Mutating an antibody against ribosome maturation factor RimM

The target was ribosome maturation factor RimM from Flavobacteriales, possibly a single domain of it.

Target sequence: MEGYFQLGYIKKKHGFKGAVVLFLDTDNPSYYESINVLFVNDSDTTVLPYFISSNKKLKSNEWILNFEDVSSEEQSSRLIGKAVFLPENMLPSLNPEQFYYHEIIGYKAIDSASSGDMIVLDVIDRPLQPLIRVKNIETEKTSLIPLVDHFIKNIDKKSRMIELCAHPDLYTI

Starting antibody Fv: VH: EVQLLESGGGLVQPGGSLRLSCAASGFTFSGDLVAWVRQAPGKGLEWVSLLIWETNVKYYADSVKGRFTISRDNSKNTLFLQMNRLRVEDTAVYFCVREDLDSDEVDQLWGRGTLVTVSS VL: DIQMTQSPSTLSASVGDRVTMTCRASQTKEIRVAWYQQKPGKAPKLLIYQNSKLQSGIPSRFSGSGSGTEFTLTISSLQPDDVATYYCQQSYGIPTFGLGTKVEIK

A model of the two together, with the target as the first chain:
């Protein structure tokens, strides 16, 4: 399916009121806890949307789902064995713990190696190594920090803050 | 006109050392990210090391950490890779790569590569 | 570190065919994928960056797509000049490359 990725499949029905068991074929099922729609294979080339009315974990990779328009055993039986998809562009909005480069522009940046608070001005998204540009609020000096795990201590989307632990030399130029 | 010219490759025995150079021609390194990428014969590409020119910040792949040292010389407009305690698995063509950090567009420049052979 | 699994390893097609190859990342981090073309004895050439952006000077028959863990390079109409090995590369943390897809003409 172009523009879609397969999340898993409908494993079996659950009860007699239209619930189904979804198998999630992923190492990280929790990434998808906030979804409210799934796309179920209708033919070789098409998918149809099914809006989720309830979601209960059965196991780490198996969820009991109800869909808004599926309320009988007969209706749910038609879904059994079918592949389930999500649009590829949905992933950024589904993962609140993961940041995207454009989201951190404007965040407050703090680092014990810096002589004050900073603000993220820009993300320099280069193929070999992305960088963030930060500006010290007081001195107005700018610095380039490689966007690598060991320089990024914490990202807090709620407070719009990024905590850095970069090398001190990055701030003294 | 605008190019990267690698040199310093050759045949060396295991445990030996080589120093690779990458000279910029037609521009001067300043707001650039520069890197070494290698390719073993008949194999894929492997990132080796990078340096942010202006800040001199350096990073290494785990496979070379402690054995290879990336460095720069502003006066010679040249990037270096000092390779010590060479192993047979270090045998590869070594490419110098540069990305301009100041441009709005991605501007990536590759050298032609220099062959390093580590063999008894 | 993020591993990039490329498939297929070899792809054979006719001139004019639509050709698709994929890379799969081992994790769903903030993945930025670039695609490179490499001909024997030459340096790699950047085709696509940031998953889908076409590099200046690259023919429009090349396109990239994908997000999350799966990324695709497509050649809409294969040309003889497109015979090469194609590598994907991610840049989250330490840069890593796929093992390549070799494209051949039947």
């Amino acid at each position: 399916m172009e523009g879609y990725f397969q999340l898993g499949y409908i494993k079996k029905k659950h009860g007699f009121k239209g619930a189904v068991v979804l198998f999630l074929d992923t190492d990280n099922p929790s990434y998808y806890e906030s979804i409210n729609v799934l796309f179920v294979n209708d033919s070789d080339t098409t998918v149809l949307p099914y809006f989720i009315s309830s979601n209960k974990k059965l196991k780490s990779n198996e969820w009991i789902l109800n869909f808004e328009d599926v309320s009988s055993e007969e209706q749910s039986s038609r879904l059994i064995g079918k592949a389930v998809f999500l649009p590829e562009n949905m992933l950024p909005s589904l993962n609140p713990e993961q940041f995207y480069y454009h989201e951190i522009i404007g965040y407050k940046a703090i680092d014990s190696a810096s002589s004050g608070d900073m603000i993220v001005l820009d993300v320099i998204d280069r193929p070999l190594q992305p960088l963030i540009r930060v500006k010290n609020i007081e001195t107005e000096k700018t610095s380039l920090i490689p966007l690598v795990d060991h320089f990024i201590k914490n990202i807090d989307k709620k407070s719009r803050m990024i905590e850095l632990c970069a090398h001190p030399d990055l701030y003294t130029i | 006109e605008v190019q990267l010219l690698e040199s310093g490759g050759g045949l060396v025995q295991p445990g030996g050392s080589l120093r690779l150079s990458c000279a910029a021609s037609g521009f001067t390194f300043s707001g650039d990210l520069v890197a070494w990428v290698r390719q073993a014969p008949g194999k894929g590409l492997e990132w080796v090391s990078l340096l942010i020119w202006e800040t001199n910040v350096k990073y290494y792949a785990d496979s070379v950490k402690g054995r290879f040292t990336i460095s720069r010389d502003n006066s010679k407009n040249t990037l270096f890779l000092q390779m010590n305690r060479l192993r047979v698995e270090d045998t590869a063509v070594y490419f110098c790569v540069r990305e301009d950090l100041d441009s709005d567009e991605v501007d990536q420049l590759w050298g032609r590569g220099t062959l390093v052979t580590v063999s008894s | 570190d993020i591993q990039m699994t490329q498939s297929p390893s070899t792809l054979s097609a006719s001139v004019g065919d639509r050709v698709t190859m994929t890379c799969r990342a081992s994790q769903t981090k903030e993945i930025r994928v670039a695609w490179y073309q490499q001909k024997p004895g030459k340096a790699p050439k950047l085709l696509i960056y940031q998953n889908s952006k076409l590099q200046s000077g690259i023919p429009s028959r090349f396109s990239g797509s994908g997000s999350g863990t799966e990324f695709t390079l497509t050649i809409s109409s294969l040309q003889p000049d497109d015979v090469a090995t194609y590598y994907c590369q991610q840049s989250y943390g330490i840069p890593t490359f796929g093992l390549g897809t070799k494209v051949e003409i039947k």

All structures and outcomes here were predicted by computer, and none was tested in the laboratory.

The first mutant was L:T28→N (H: and L: mark the antibody's heavy and light chains, each numbered sequentially, and target residues have no prefix). The threonine, in CDR-L1, only grazed Q98. Predicted binding was essentially unchanged. The asparagine found no lasting partner, so this position probably contributed little with either side chain.

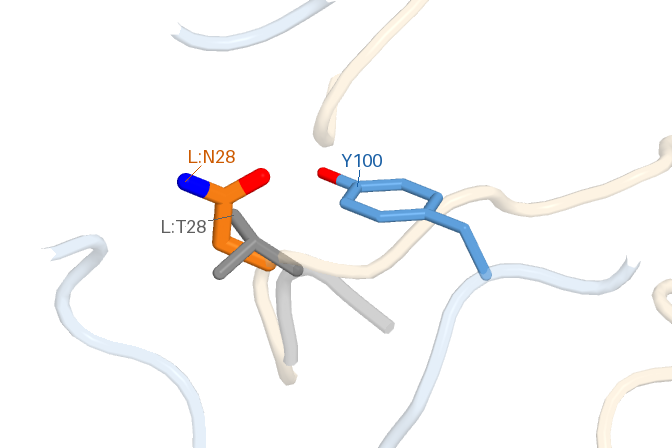
L:T28→N is shown near target Y100, with the old side chain in gray, the new one in orange and the target in blue. The close-ups each come from a single predicted structure, whose polar contacts are dashed; the description keeps to bonds found in a majority of the models.

Next came H:E99→D + H:L101→D + L:Y92→K. In CDR-H3, the glutamate lay against R126, P127 and L128 and hydrogen-bonded to the L128 backbone, while the leucine touched L131. The CDR-L3 tyrosine rested against D149. The combination was predicted to diminish binding, and the complex could not be modelled reliably. A charge beside the hydrophobic L131 may have been costly, although the three effects could not be separated.

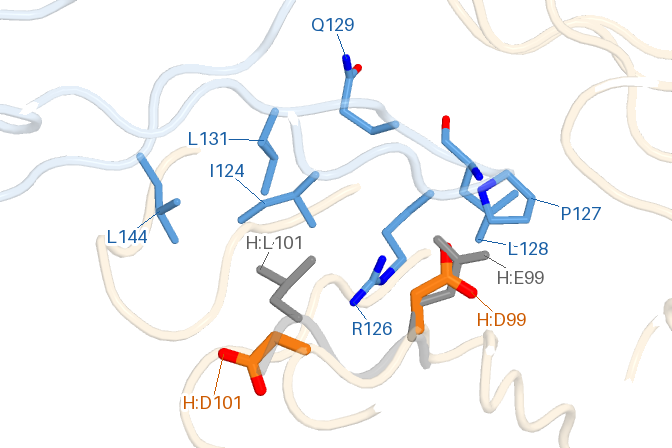
H:E99→D and H:L101→D are shown with the target segment R126 to Q129 and with I124, L131 and L144.

H:D100→G removed a CDR-H3 side chain from a residue whose backbone hydrogen-bonded to R126. The prediction for binding hardly moved. Glycine kept that bond, which likely explains the tolerance, since a backbone bond needs no particular side chain. Elsewhere, H:E54 reached I173 and L:S91 lost its bond to the P127 backbone. The starting antibody remained the working design.

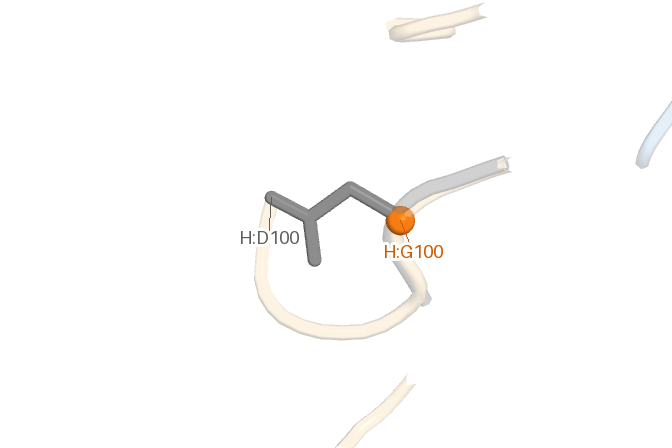
H:D100→G is shown, with no target residue near enough to be drawn.

In H:L101→Y + L:G93→N, the leucine had touched L131, and the CDR-L3 glycine had only brushed Q129, L147 and V148. This pair was predicted to boost binding and became the working design. The tyrosine covered both L131 and L144, while the asparagine settled against D149 and hydrogen-bonded to its backbone. Either the wider hydrophobic contact or the new polar one could have accounted for the gain.

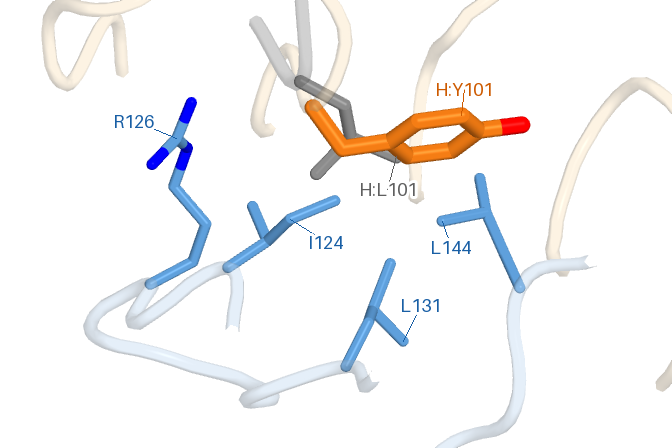
H:L101→Y is shown with target I124, R126, L131 and L144.

L:Y92→L replaced a tyrosine that by then made only a glancing contact with D149. Binding was predicted to stay about level, and the tyrosine was retained. The leucine had no consistent contact, and the antibody sat somewhat differently on the target. The ring apparently added little in this design.

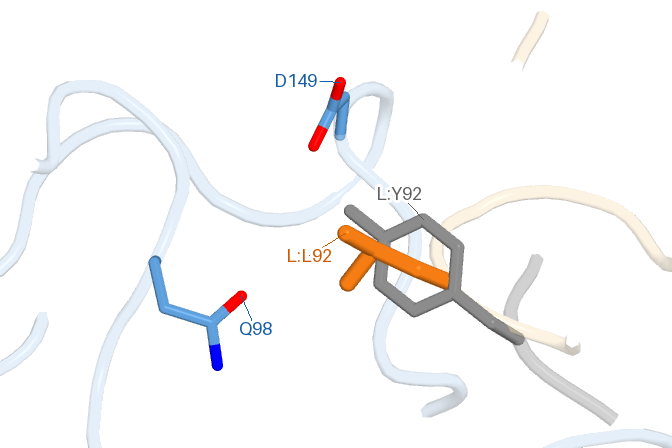
L:Y92→L is shown with target Q98 and D149.

The mutant H:T55→Q + H:Y101→L + H:V106→T changed a CDR-H2 threonine that touched L170, the tyrosine over L131 and L144, and a CDR-H3 valine against P127. A boost in binding was predicted, and all three mutations entered the working design. As the antibody repositioned, the glutamine reached both L170 and I173, the restored leucine touched L144, and the threonine stayed on P127. H:V57 also met D169. The longer reach of glutamine may have helped, but no mutation could be credited alone. Tyrosine was evidently not essential at H:101.

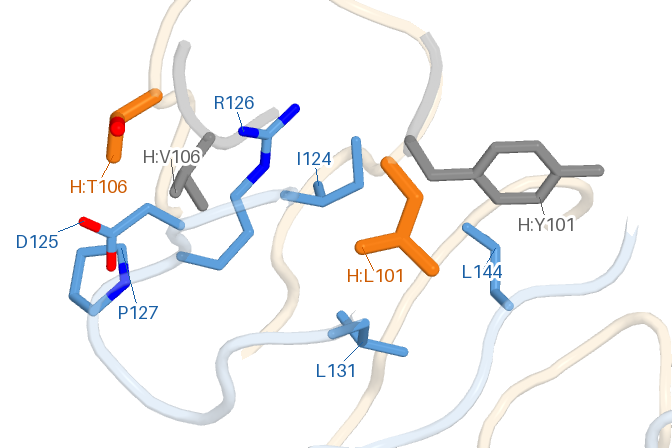
H:Y101→L and H:V106→T are shown with target I124 to P127, L131 and L144.

H:L33→P + H:L101→Q + L:Y92→F altered a CDR-H1 leucine lying against Q129, the leucine on L144, and a tyrosine that now hydrogen-bonded to D149. Together they were predicted to diminish binding sharply. No dependable model of the complex emerged, so any explanation is tentative. Proline could have distorted CDR-H1, glutamine put a polar group beside a target leucine, and phenylalanine lacked the tyrosine's hydroxyl.

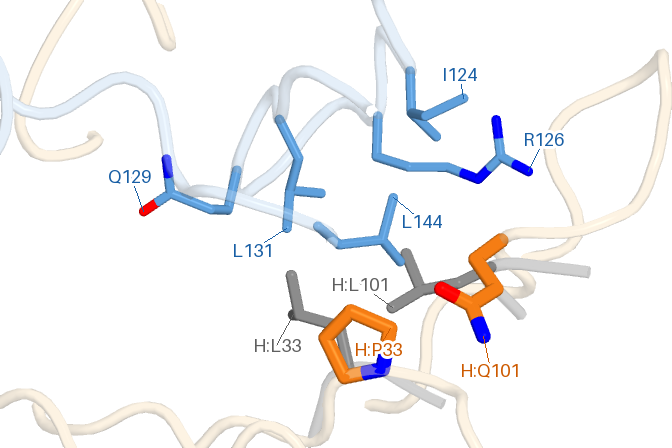
H:L101→Q and H:L33→P are shown with target I124, R126, Q129, L131 and L144.

In L:Q50→H + L:Y92→Q, the CDR-L2 glutamine had rested against D125 and bonded to its backbone, and the tyrosine had bonded to D149. The two mutations were predicted to diminish binding. Histidine still touched D125 but bonded to its side chain instead, and the new glutamine only skimmed Y101 and L147. The antibody moved, gaining contacts with L144 and L131 while losing those of H:V57 with D169 and H:V97 with L128. Because L:Y92 had been replaceable earlier, the lost backbone bond at D125 was a plausible cause, though not an isolated one.

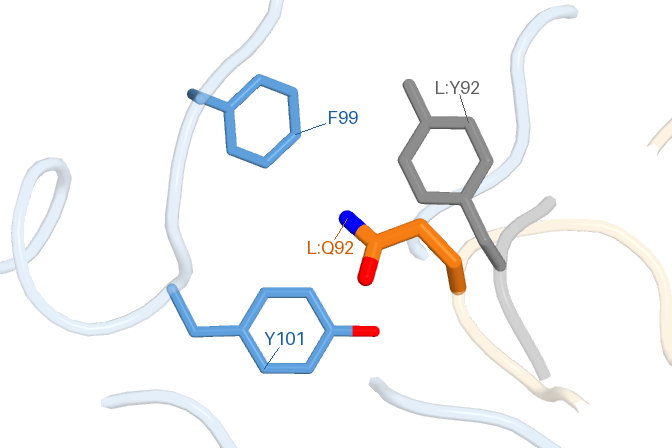
L:Y92→Q is shown with target F99 and Y101.

H:V97→E + H:E99→V changed a CDR-H3 valine that touched L128 and the glutamate that lay along R126 and L128, bonding to the L128 backbone. Predicted binding diminished steeply, and the antibody could not be placed on the target with any certainty. The mutations probably put each kind of chemistry in an unsuitable spot, with an acid against a leucine and a nonpolar group beside an arginine.

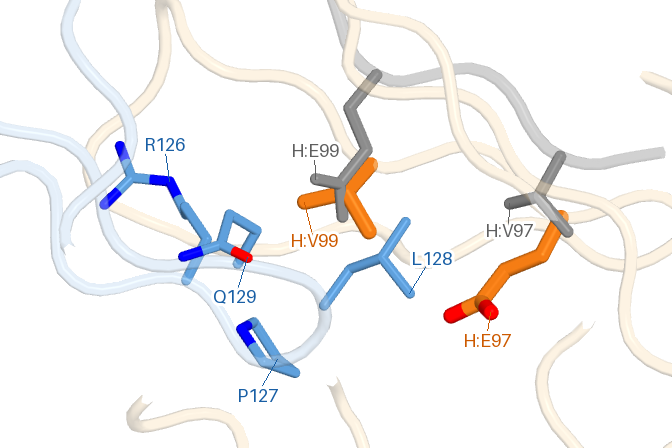
H:E99→V and H:V97→E are shown with target R126, P127, L128 and Q129.

H:D100→W + H:L101→F replaced the aspartate whose backbone bonded to R126 and the leucine on L144. This mutant was predicted to diminish binding. Tryptophan made only faint contact with R126, while phenylalanine took over the backbone bond and covered L131 and L144. The antibody shifted, H:D102 formed a salt bridge with R133, and H:V57 left D169. These contacts did not clearly explain the loss. Since H:100 had tolerated glycine and H:101 tyrosine, the bulk of the tryptophan was one possible cause.

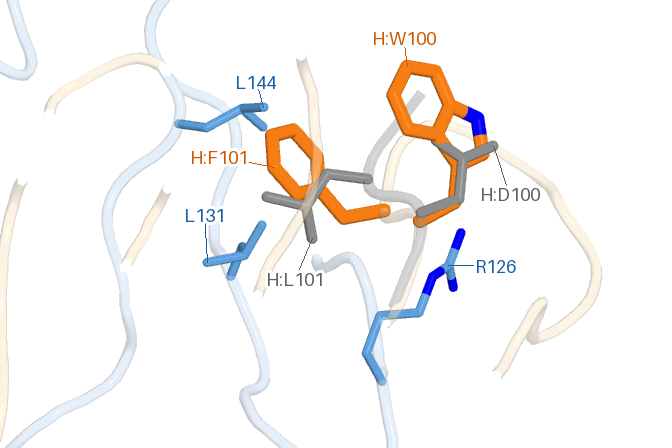
H:L101→F and H:D100→W are shown with target R126, L131 and L144.

H:E99→D, tried alone, shortened the acid that touched R126 and L128 and bonded to the L128 backbone. It was predicted to boost binding and joined the working design. The aspartate gave up L128 and formed a salt bridge with R126. In the adjusted complex, H:Q55 lay against L144 and bonded to its backbone, and H:L101 touched L131, while H:V57 lost D169 and H:Y59 lost P146. The shorter side chain probably positioned its charge better for the arginine. Its earlier showing beside H:L101→D and L:Y92→K therefore likely reflected those companions or the different background.

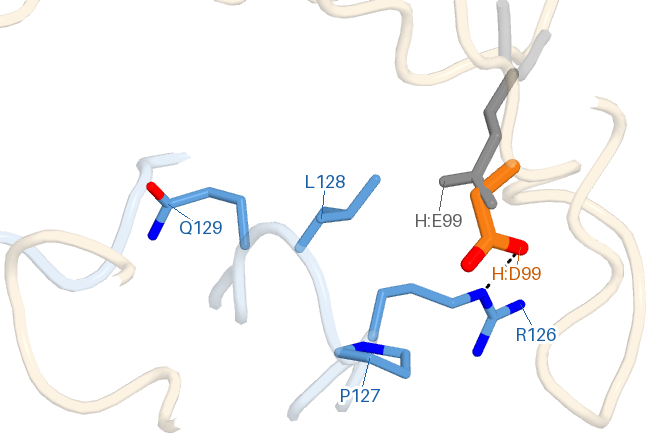
H:E99→D is shown with target R126, P127, L128 and Q129.

In H:V57→L + L:E30→D, the CDR-H2 valine had touched P146 and L170, and the CDR-L1 glutamate had lain against Y100, with its backbone bonded to Q98. The prediction was a boost in binding, so both were carried into the working design. The leucine kept the valine's partners and added F151, and H:Q55 regained L170. The aspartate merely brushed Q98, F99 and Y101. Better filling of a hydrophobic patch seemed the likelier explanation, although neither mutation was tested alone.

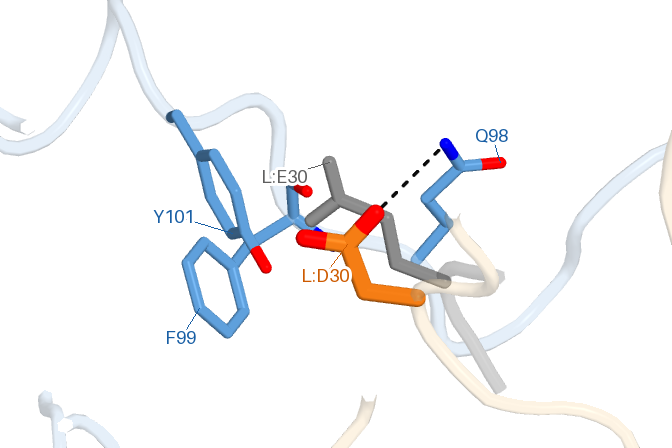
L:E30→D is shown with target Q98, F99 and Y101.

H:Y59→W enlarged a CDR-H2 ring that rested against V148, H150 and F151. No appreciable change in binding was predicted, and the tyrosine stayed. Tryptophan touched only F151. That aromatic contact may have been the one that mattered most, with the extra bulk adding nothing.

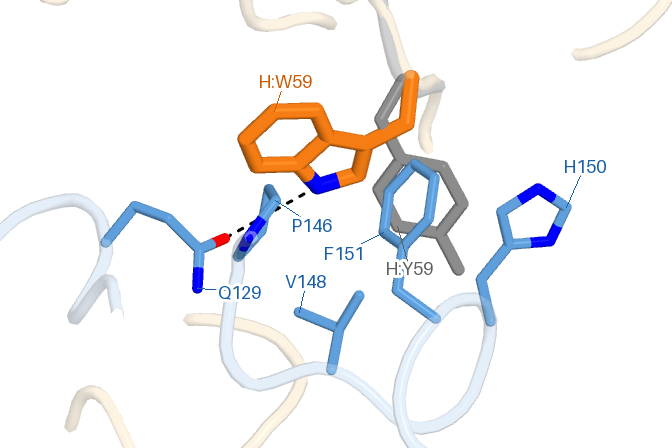
H:Y59→W is shown with target Q129, P146, V148, H150 and F151.

H:Y59→L + H:V97→P + H:L101→S changed the same tyrosine, the valine on L128 and the leucine on L131. The set was predicted to diminish binding. The new leucine touched Q129, P146 and F151, proline stayed against L128, and the serine's backbone bonded to R133. H:L33 and H:L50 picked up contacts, but H:I52 lost L144, and L:N93 lost its bond to the D149 side chain. Less hydrophobic cover over L131 and L144 could have been responsible, as could the missing ring or a proline-stiffened CDR-H3.

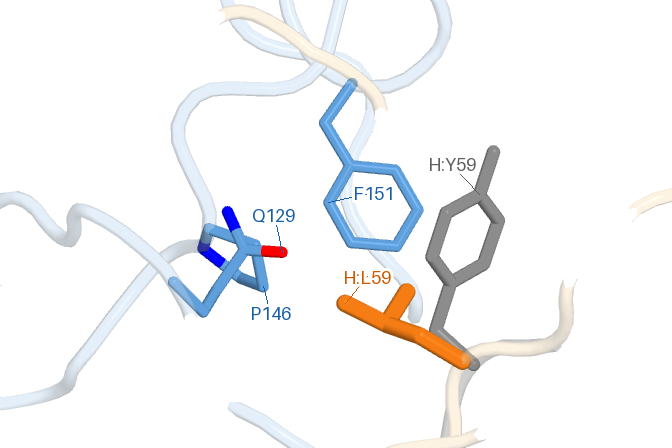
H:Y59→L is shown with target Q129, P146 and F151.

In H:I52→L + L:S52→Y + L:S91→Y, the CDR-H2 isoleucine had spanned L131, L144 and P146, the CDR-L2 serine had no regular partner, and the CDR-L3 serine had touched P130. Binding was predicted to diminish. The leucine kept only L131, and L:Y52 stayed clear of the target. L:Y91 lay against D125, R126, P127 and P130 and hydrogen-bonded to D125 and Y101. The antibody moved, bringing L:A34 and L:Q89 against P127 but breaking the bonds from H:Q55 to the L144 backbone and from L:Q50 to the D125 backbone. The tyrosine's new contacts apparently did not repay what was lost elsewhere.

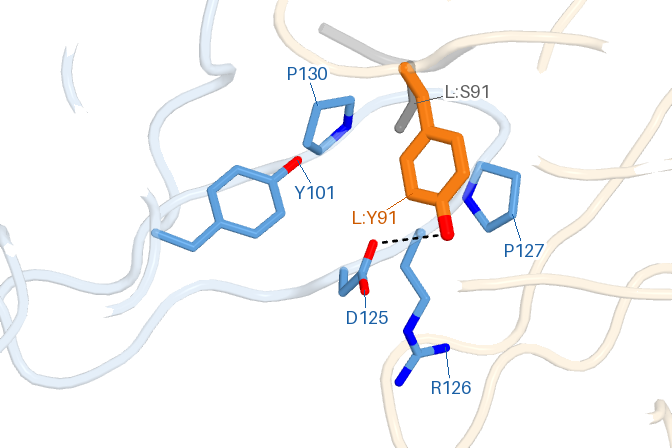
L:S91→Y is shown with target Y101, D125, R126, P127 and P130.

The best design was thus the working design reached with H:V57→L + L:E30→D. It differed from the start by H:T55→Q + H:V57→L + H:E99→D + H:V106→T + L:E30→D + L:G93→N and was predicted to bind far better, with a confidently modelled interface.

Final antibody Fv: VH: EVQLLESGGGLVQPGGSLRLSCAASGFTFSGDLVAWVRQAPGKGLEWVSLLIWEQNLKYYADSVKGRFTISRDNSKNTLFLQMNRLRVEDTAVYFCVRDDLDSDETDQLWGRGTLVTVSS VL: DIQMTQSPSTLSASVGDRVTMTCRASQTKDIRVAWYQQKPGKAPKLLIYQNSKLQSGIPSRFSGSGSGTEFTLTISSLQPDDVATYYCQQSYNIPTFGLGTKVEIK

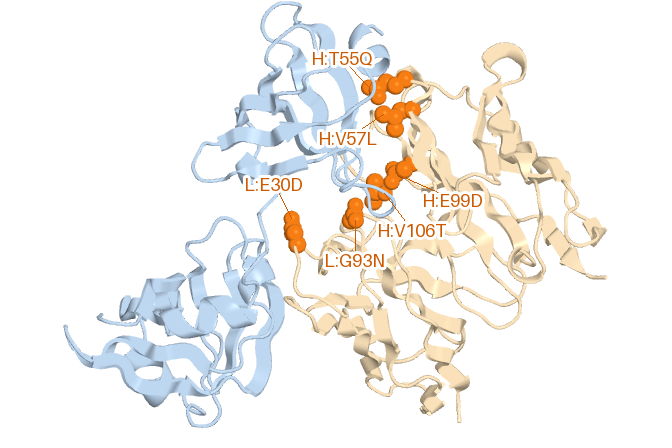
The final complex is shown with the target in pale blue, the antibody in pale orange and the side chains that differ from the start as orange spheres.

On the target loop from D125 to P130, the predictions favored a short acid at H:99 to pair with R126, the only gain traced to a single mutation. They favored keeping glutamine at L:50 against D125, a small residue at L:91 beside P130 and valine at H:97 against L128. L:R32 formed a salt bridge with D125 and L:Q89 bonded to the P127 backbone, though neither was varied. H:D100 and H:S103 held R126 through their backbones.

Over the hydrophobic surface of L131, L144, P146, F151 and L170, the predictions favored isoleucine at H:52, leucine at H:57 and H:101, and an aromatic ring at H:59. Amides suited the exposed backbone nearby, with glutamine at H:55 bonding to L144 and asparagine at L:93 to D149. Mutations at L:28 and L:92 made little difference when tried alone.

The predictions disfavored mutants with charged or small polar residues at H:101 (aspartate or serine, and also the amide glutamine), an acid at H:97 with a nonpolar H:99, proline at H:33 or H:97, or large rings at H:100 or L:91. Each appeared only in combination, so these are cautions rather than firm rules. Added bulk was most promising where it extended a hydrophobic contact and left the surrounding hydrogen bonds intact.